The target is a TIGR03085 family metal-binding protein from Jatrophihabitans.

Target sequence: MPQFALTERRALAQTLRRVGPDAQTLCGEWTAAQLAAHLVLRERSVVEGIGRLPVAALQRRAERVVDELAARAAYPELVDTFERGPSWREVEGPVPVAWLWALPPVNELANLLEYLIHHEDVRRAQPEWRPRALPPDVQRTVWRRLRLVSRVTLRHVPVGLVLRWPGHGELATRRARTGGSRVTVTGDALELALVAFGRLPQAQVAWDGSDDDVAAVRSADISF

Starting binder sequence: GVVSSFLSLFLRFVVALDEFFESDNPDDDVFFDEDDDNVTVEITGNSPALEFFGSLSPRITRSFLRLLFGGDPYFFRRRRR

Here is the predicted structure of the unmutated complex.
């Protein structure tokens, strides 16, 4: 069974060690310390997990536990905890979030995009960052997931939209009305995933469409 | 209980996603469209994974996707807060 998420977890942990706790990320105002805390809590904390639901009080509570952990933890230990992954000893509360992550299909399915995107959130926030090459089988896996993920996250884009991975395919993410405007976004699968997850300025893609149509894509609400 | 049923449904969702993502069948497709407050899910094909997706409300589907792929307040922010 491919372990692409495990490989990316390890690579992300090494990058977090390299940049240090105060490094900026693309995740709003989060530093690397806050991002590391989120990654630890994602697999261990019910409070952090339910903050993903669209309820303001739950979101505020999740933000507090992330900020508190980031402030109190020794950063090297926090990164080590993330890299190690959850164990049953680390399960907190009556419904263990860690049990969900222990299931192989959940782990690989949920964590690969999470780790790939957040790894770029760290890397592309640093001065003079450069693109990295991903193995072709990782790129193909990302591309397959975009078939559903991009259609959900980009559903508010008000113009036709096609994601194109040269030599590999196209994905009609938004239908244009008859005679309507269309934008084509061209890049490899990781770059297209960055678009689908709202990292448009940092995605190395080509935009084909009118300036107005491209601006409409860039201003759309990108969310699940 | 309620927690047990939710976890069971979520795990079924994960299995269905995995089957869908691993399928090479070009006739199997899922398309989301949202016009104002209405979310529609268009399904092409009839595999067990697609049948399961069609049985879920769009609200449940989005909640599962948020839990699975990230919906934290900073993951999708395009503007600084």
């Amino acid at each position: 069974m491919p372990q692409f998420a495990l490989t990316e977890r390890r690579a992300l942990a090494q990058t977090l060690r390299r940049v240090g706790p105060d490094a900026q990320t693309l995740c709003g105002e989060w530093t690397a310390a806050q991002l590391a805390a989120h990654l630890v809590l994602r697999e261990r904390s019910v409070v952090e997990g339910i903050g993903r639901l669209p309820v303001a009080a739950l979101q505020r509570r999740a933000e507090r536990v992330v900020d508190e952990l980031a402030a109190r933890a020794a950063y090297p230990e926090l990164v080590d905890t993330f890299e190690r992954g959850p164990s049953w000893r680390e399960v907190e509360g009556p419904v263990p979030v860690a049990w969900l992550w222990a299931l192989p299909p959940v782990n690989e399915l949920a964590n690969l995009l999470e780790y790939l995107i957040h790894h770029e959130d760290v890397r592309r926030a640093q001065p003079e960052w450069r693109p990295r090459a991903l193995p072709p089988d990782v790129q193909r896996t990302v591309w397959r997931r975009l078939r559903l993920v991009s259609r959900v996250t980009l559903r508010h884009v008000p113009v036709g939209l096609v994601l194109r991975w040269p030599g590999h395919g196209e994905l009609a993410t938004r239908r244009a009305r008859t005679g309507g405007s269309r934008v084509t976004v061209t890049g490899d699968a990781l770059e297209l995933a960055l678009v689908a997850f709202g990292r448009l300025p940092q995605a190395q893609v080509a935009w084909d469409g009118s300036d107005d149509d491209v601006a409409a894509v860039r201003s759309a609400d990108i969310s699940f | 209980g309620v927690v047990s049923s939710f976890l069971s449904l979520f795990l079924r969702f994960v299995v269905a996603l995995d089957e869908f993502f691993e399928s090479d069948n070009p006739d199997d497709d899922v398309f989301f469209d949202e016009d104002d407050d209405n979310v529609t899910v268009e399904i092409t094909g009839n595999s067990p994974a697609l049948e399961f997706f069609g049985s879920l409300s769009p609200r449940i589907t989005r909640s599962f996707l948020r839990l699975l792929f990230g919906g934290d307040p900073y993951f999708f922010r395009r503007r600084r807060r």

All structures and outcomes described here are predictions from a structural model, and none has been verified by measurement.

## Trial 1

Q: In the model, does Phe20Asp/Ser23Met, in the binder's first helix, tighten or loosen the complex?

A: It loosens the modelled complex, so the starting design remains the baseline. Phe20 rests against the target's Arg147 and Leu148, with a backbone hydrogen bond to Arg147. Asp20 hardly reaches either, and Met23 only grazes Arg147, as serine did. Losing the ring is a plausible cause, though the mutations are not tested separately.

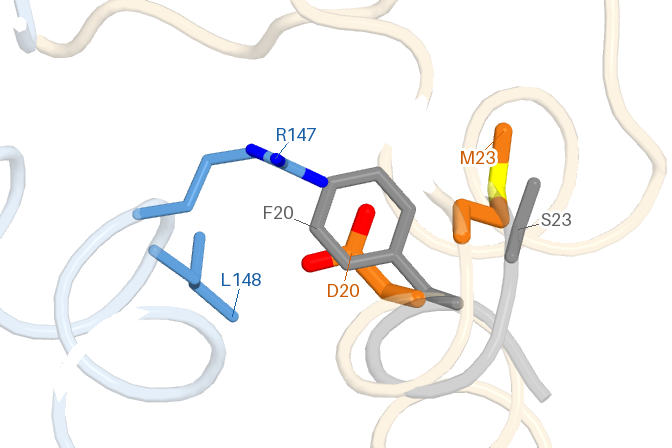
Phe20Asp/Ser23Met beside target Arg147 and Leu148, with old side chains gray, new ones orange and target residues blue. Throughout, dashed lines are the polar contacts of just the one model drawn; the text counts only contacts that most of the models share.

## Trial 2

Q: Is the Tyr74Pro loop variant predicted to bind worse than the baseline?

A: No, it is predicted to bind better and becomes the baseline. Tyr74 lies against the target's Trp30 and Glu63, whereas Pro74 meets Gln59. The binder shifts, and its Asp28, Gly70 and Gly71 gain backbone hydrogen bonds to target Arg147, Arg42 and His38, respectively. Proline restricts the backbone, which may favor this new seating.

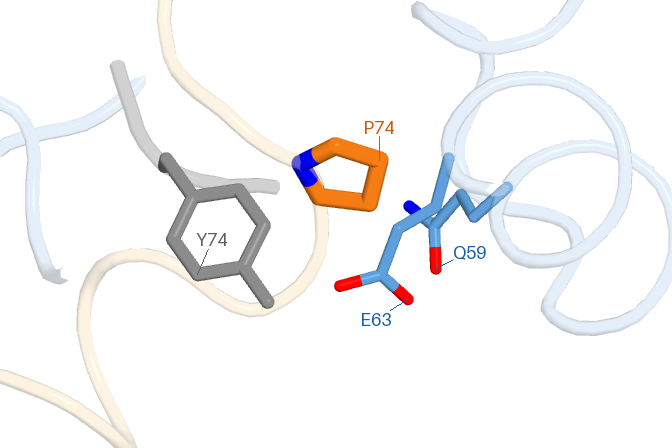
Tyr74Pro near target Gln59 and Glu63, with the old binder laid onto the new pose.

## Trial 3

Q: Does Val14Tyr, in the first helix, cost any predicted binding?

A: Yes, predicted binding is lost. Val14 touches the target's Pro105 and Val106. Tyrosine keeps both, hydrogen-bonds to their backbone and reaches Leu109, but binder Gly70 and Pro74 lose their new contacts. The large ring may disturb the fit elsewhere.

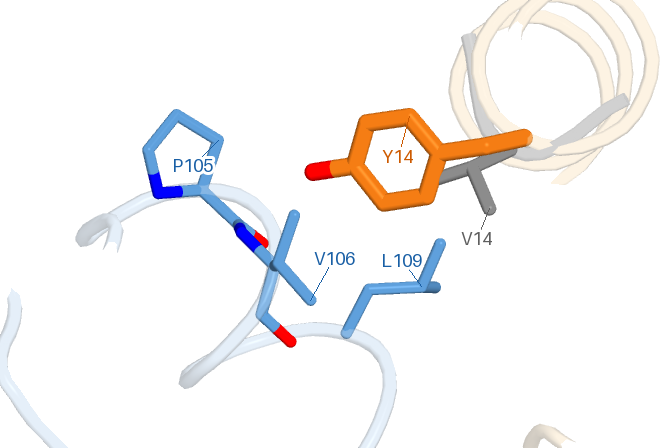
Val14Tyr with target Pro105, Val106 and Leu109.

## Trial 4

Q: If Leu7Val were the only difference from the baseline, would predicted binding remain the same?

A: Yes, about the same, and the baseline stands. Both side chains at this first-helix position touch the target's Pro96 and Val97, so a shorter hydrophobic residue seems sufficient.

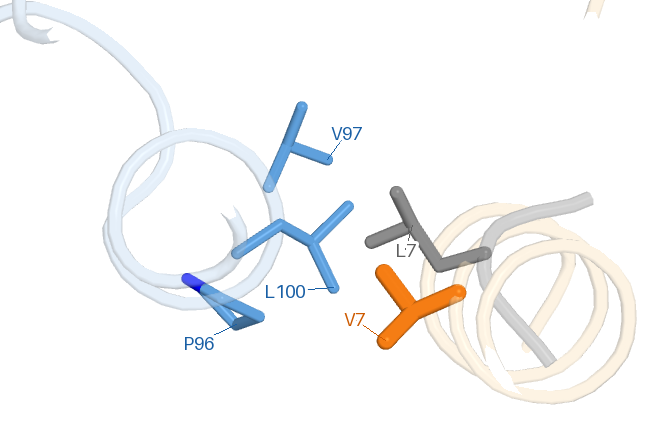
Leu7Val with target Pro96, Val97 and Leu100.

## Trial 5

Q: Does the loop mutation Pro73Arg tighten or loosen the modelled complex?

A: Neither; the prediction is essentially unchanged, and proline stays. Pro73 sits against the target's Cys27 and Trp30. Arginine instead hydrogen-bonds to the backbone of target Ile222, while bringing its positive charge near Arg199. The gains and losses may cancel.

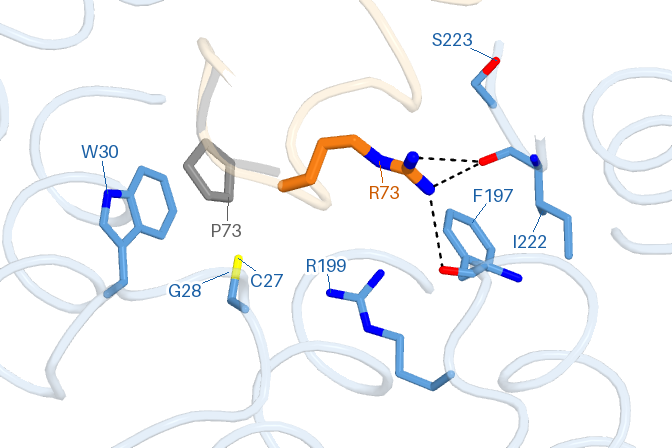
Pro73Arg among target residues including Cys27, Trp30, Arg199 and Ile222.

## Trial 6

Q: Is the Glu34Ile/Phe69Ala variant expected to bind worse than the baseline?

A: Yes, it is predicted to be far worse. Glu34, on the binder's first strand, forms a salt bridge with target Arg155 and touches His156; isoleucine merely leans on Arg155. Phe69, in the third helix, nestles against target Leu113, Val149 and Phe224. Alanine retains only Phe224, adding a backbone hydrogen bond to Arg42, and the binder shifts. A charge pair and hydrophobic packing disappear together, so neither can be blamed alone.

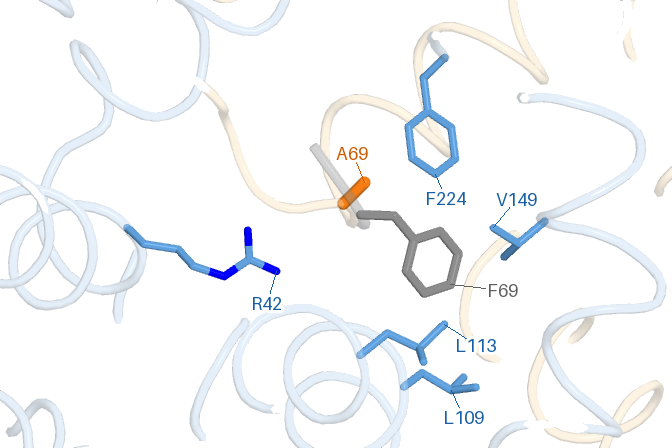
Phe69Ala with target Arg42, Leu109, Leu113, Val149 and Phe224.

## Trial 7

Q: Does Asn25Leu, in the loop after the first helix, cost anything in computed binding?

A: Yes, computed binding falls. Asn25 only brushes target Arg147. Leu25 gains a backbone hydrogen bond to it, but binder Asp28 loses its own, and Asp29 loses its salt bridge with target Arg151. Leucine may rearrange a polar loop that suits these arginines.

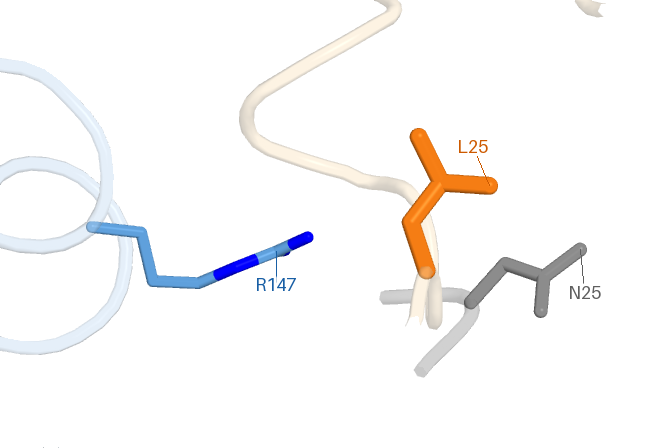
Asn25Leu beside target Arg147.

## Trial 8

Q: With Gly71Ala as the only change, would modelled binding stay the same?

A: Yes, it stays about level, and glycine is kept. This loop residue trades backbone hydrogen bonds with the target's His38 and His118 for ones with Glu114 and Arg199. Alanine also contacts Ile117, His118 and Phe197, apparently an equivalent arrangement.

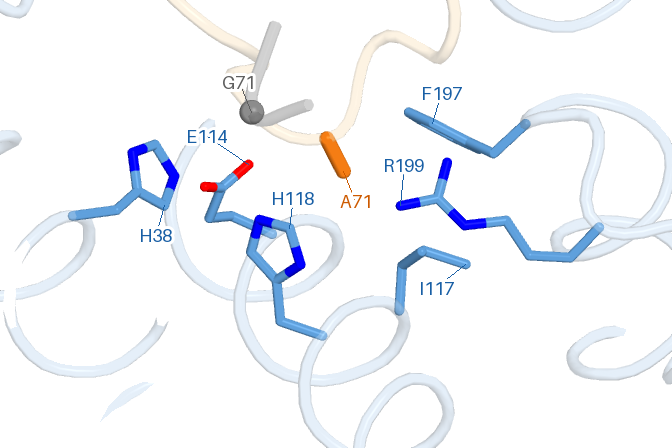
Gly71Ala with target His38, Glu114, Ile117, His118, Phe197 and Arg199.

## Trial 9

Q: In the model, does Leu11Phe/Arg66Met tighten or loosen the complex?

A: Neither; the modelled complex is about as tight, so the baseline holds. In the first helix, Phe11 keeps leucine's contact with target Leu103 but loses Leu100. In the third, Met66 still touches target Pro54 and Phe224 and adds Leu53. It removes a like charge near Arg155 but gives up arginine's hydrogen bond to the Phe224 backbone, possibly an even trade.

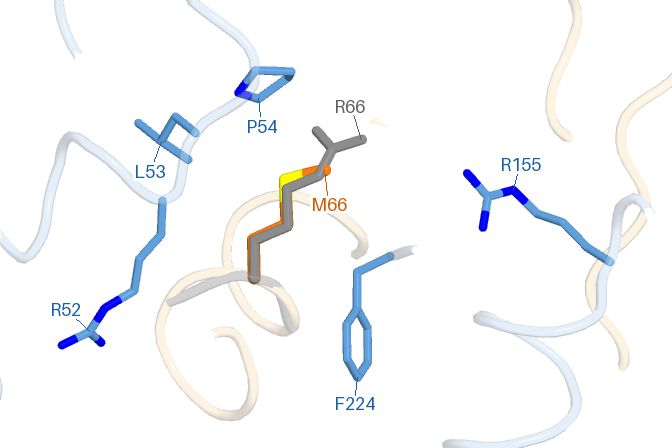
Arg66Met with target Arg52, Leu53, Pro54, Arg155 and Phe224.

## Trial 10

Q: Is the first-helix variant Phe21Tyr predicted to be a worse binder than the baseline?

A: Yes, its predicted binding is weaker. Phe21 sits among the target's Leu109, Arg144, Arg145 and Leu148. Tyrosine hydrogen-bonds to the Arg145 backbone but loses Leu148, and binder Gly70 and Gly71 each lose a hydrogen bond. The site seems to accommodate a plain ring better than one bearing a hydroxyl.

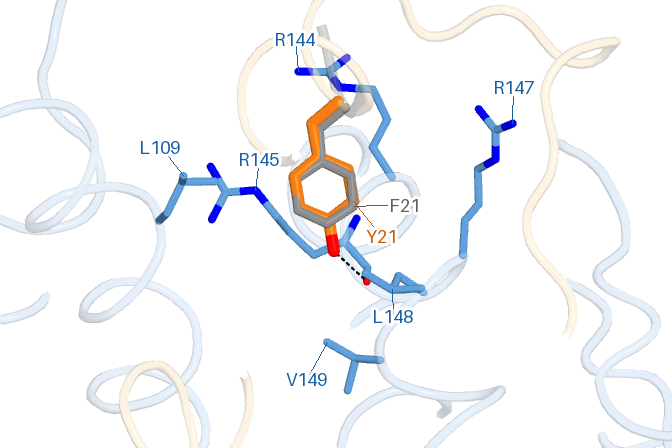
Phe21Tyr among target residues including Leu109, Arg144, Arg145 and Leu148.

## Trial 11

Q: Does Phe31Trp/Phe75Gly cost any predicted binding?

A: No, predicted binding improves, and both mutations enter the baseline. On the first strand, Trp31 keeps phenylalanine's contacts with target Arg151, Ala172 and Arg175 and adds Thr173 and Arg174. In the loop, Gly75 gives up Phe75's contacts with target Ala56, Gln59 and Arg60, while neighboring Pro74 gains Glu63. A broad indole ring suits arginine side chains, but a freer loop could also be responsible.

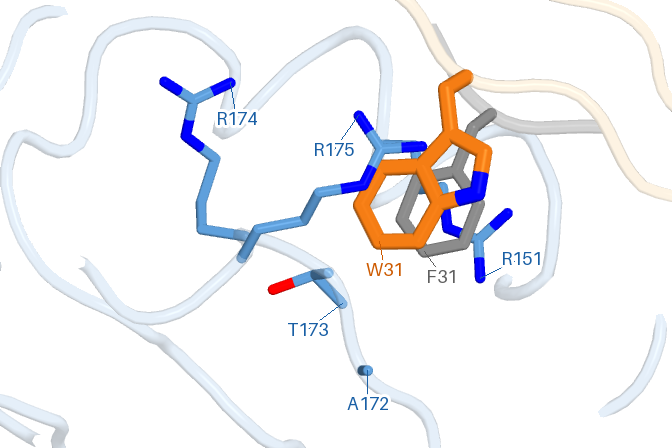
Phe31Trp with target Arg151, Ala172, Thr173, Arg174 and Arg175.

## Trial 12

Q: If only Ser5Asp/Leu67Ile differed from the baseline, would expected binding remain the same?

A: Yes, roughly, and neither mutation is kept. Position 5, in the first helix, has no lasting target contact either way. In the third helix, Ile67 loses leucine's contact with target Leu53 but preserves the backbone hydrogen bond to Arg52, which may matter more.

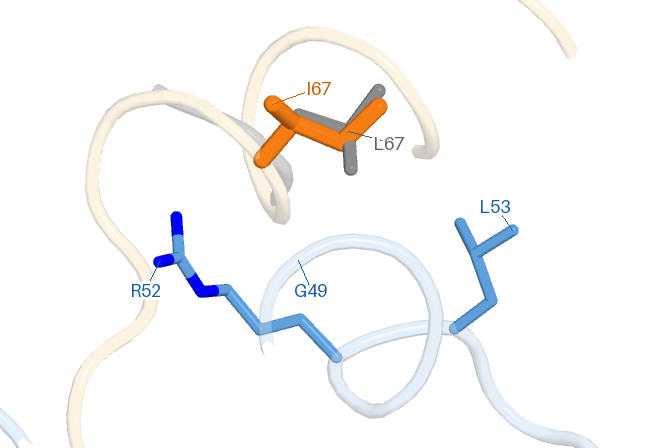
Leu67Ile with target Gly49, Arg52 and Leu53.

## Trial 13

Q: Does Arg62Leu, in the third helix, tighten or loosen the computed complex?

A: It tightens the computed complex and joins the baseline. Arg62 places a positive charge near the target's Arg155, whereas leucine rests against that residue. Binder Phe32 also regains contact with target Arg151. Replacing repulsion with nonpolar contact probably explains the gain.

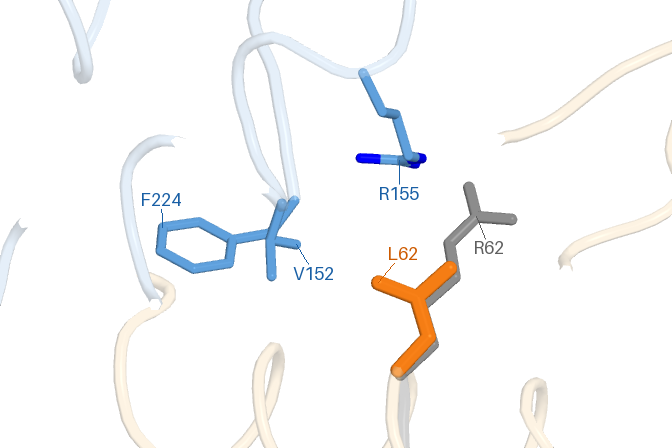
Arg62Leu with target Val152, Arg155 and Phe224.

## Trial 14

Q: Is the Val39Leu variant predicted to bind worse than the baseline?

A: No, the prediction is about equivalent, and valine stays. Val39, on the second strand, makes no consistent target contact. Leucine just skims target Arg155, probably too lightly to matter.

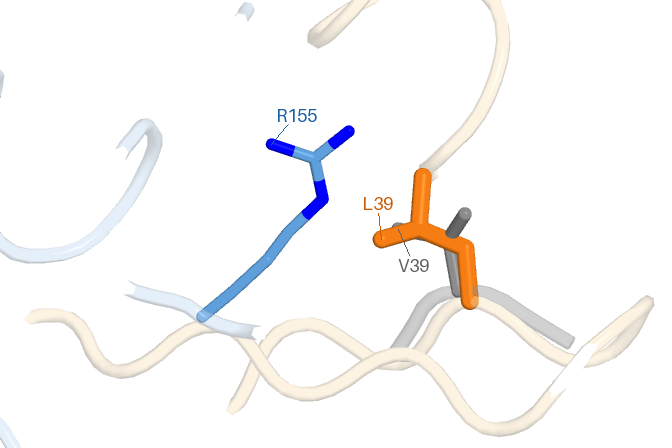
Val39Leu near target Arg155.

## Trial 15

Q: Does Leu7Ile cost anything in modelled binding?

A: No cost; modelled binding holds, and the baseline is unchanged. In the current pose, leucine and isoleucine both touch target Val95. Together with the earlier valine result, this suggests a position tolerant of different aliphatic shapes.

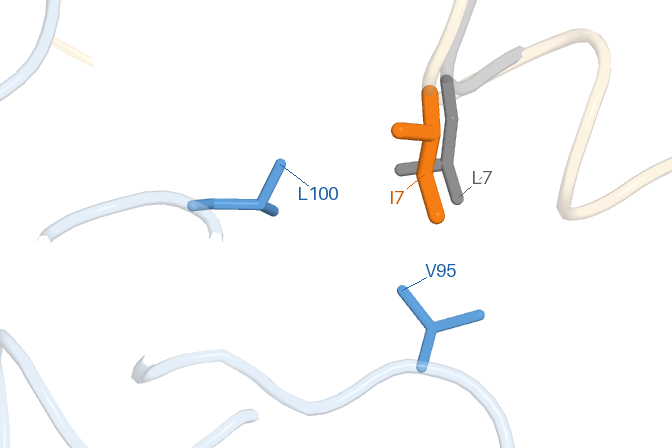
Leu7Ile with target Val95 and Leu100.

## Trial 16

Q: Would predicted binding remain the same with Val14Thr/Leu67Ile as the only changes?

A: Yes, about the same, so the baseline stays. Threonine resembles valine in shape and keeps its contact with target Val106, suggesting that size was tyrosine's problem here. Ile67 again retains the backbone bond to target Arg52, while binder Arg66 takes over the contact with Leu53.

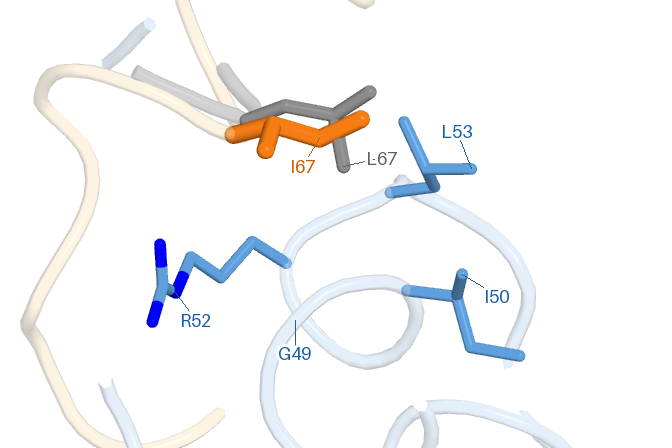
Leu67Ile with target Gly49, Ile50, Arg52 and Leu53.

## Trial 17

Q: In the model, does Ser8Arg tighten or loosen the complex?

A: Neither; the modelled complex is much the same, and serine stays. Neither residue at this first-helix position holds a contact with the target, so the added charge probably has little to act on.

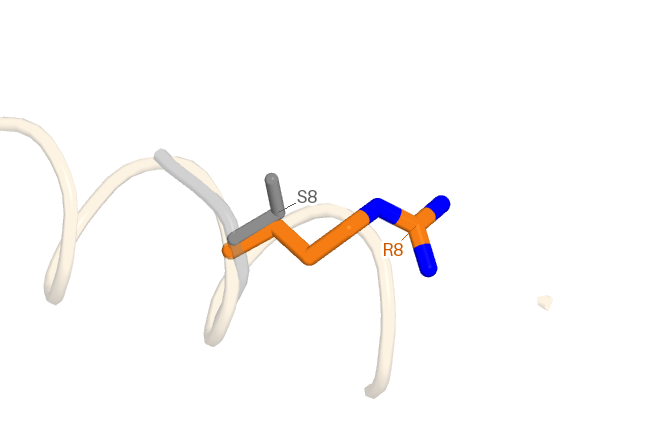
Ser8Arg, with no target residue close enough to be drawn.

## Trial 18

Q: Is Leu67Ile on its own expected to bind worse than the baseline?

A: No, it is predicted to be about equivalent, and leucine is retained. The backbone bond to target Arg52 survives, and binder Arg66 again picks up Leu53. This agrees with both paired trials: either isomer serves.

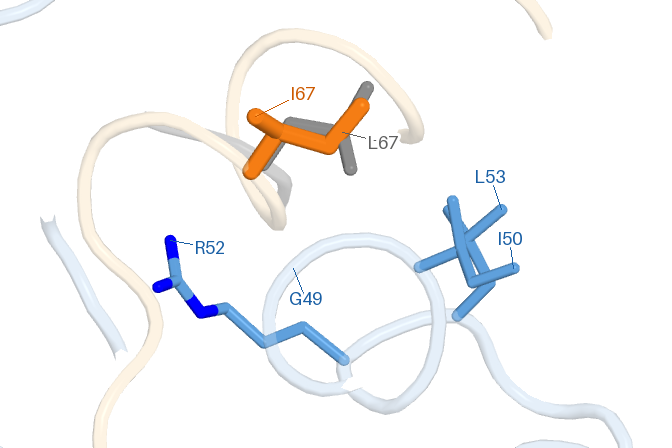
Leu67Ile alone, with target Gly49, Ile50, Arg52 and Leu53.

## The best design

The best design carries Phe31Trp/Arg62Leu/Tyr74Pro/Phe75Gly. It is predicted to bind far better than the starting design, with a confidently modelled interface.

Final sequence: GVVSSFLSLFLRFVVALDEFFESDNPDDDVWFDEDDDNVTVEITGNSPALEFFGSLSPRITLSFLRLLFGGDPPGFRRRRR

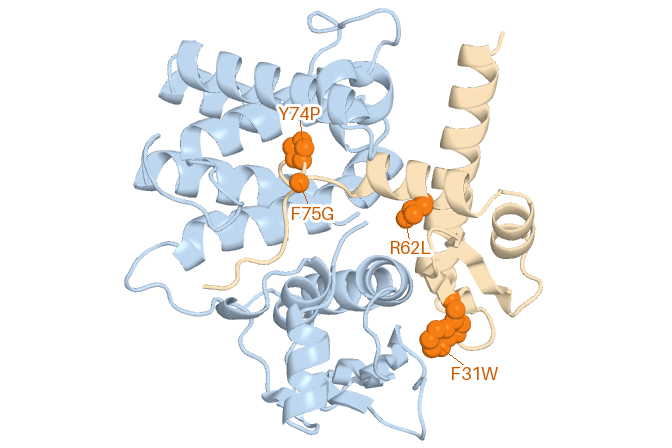
The final complex, with the target pale blue, the binder pale orange and side chains that differ from the start as orange spheres.

## What this target wants

The predictions favor hydrophobic packing combined with acidic residues facing the target's arginines. In the binder's first helix, they favor an aliphatic residue at 7, a compact one at 14, and phenylalanine at 21 against target Leu109 and Leu148. Phe20 beside target Arg147 and Phe69 against target Val149 and Phe224 look worth keeping, although each was replaced only in a pair.

Along the first strand, binder Asp29, Asp33 and Glu34 pair with target Arg151, Arg174 and Arg155, respectively, while Trp31 and Phe32 lay their rings against this basic patch. Leucine is favored over arginine at binder position 62. The loop after the third helix does best with Pro74, and with Gly75 when accompanied by Trp31. Binder positions 67 to 71 supply several backbone hydrogen bonds.

The predictions argue against tyrosine at binder positions 14 or 21, leucine at 25, and removing Glu34 and Phe69 together. Mutations at 5, 8 and 39 offer little. An added hydrogen bond is no guarantee of better predicted binding, since it can come with lost contacts elsewhere.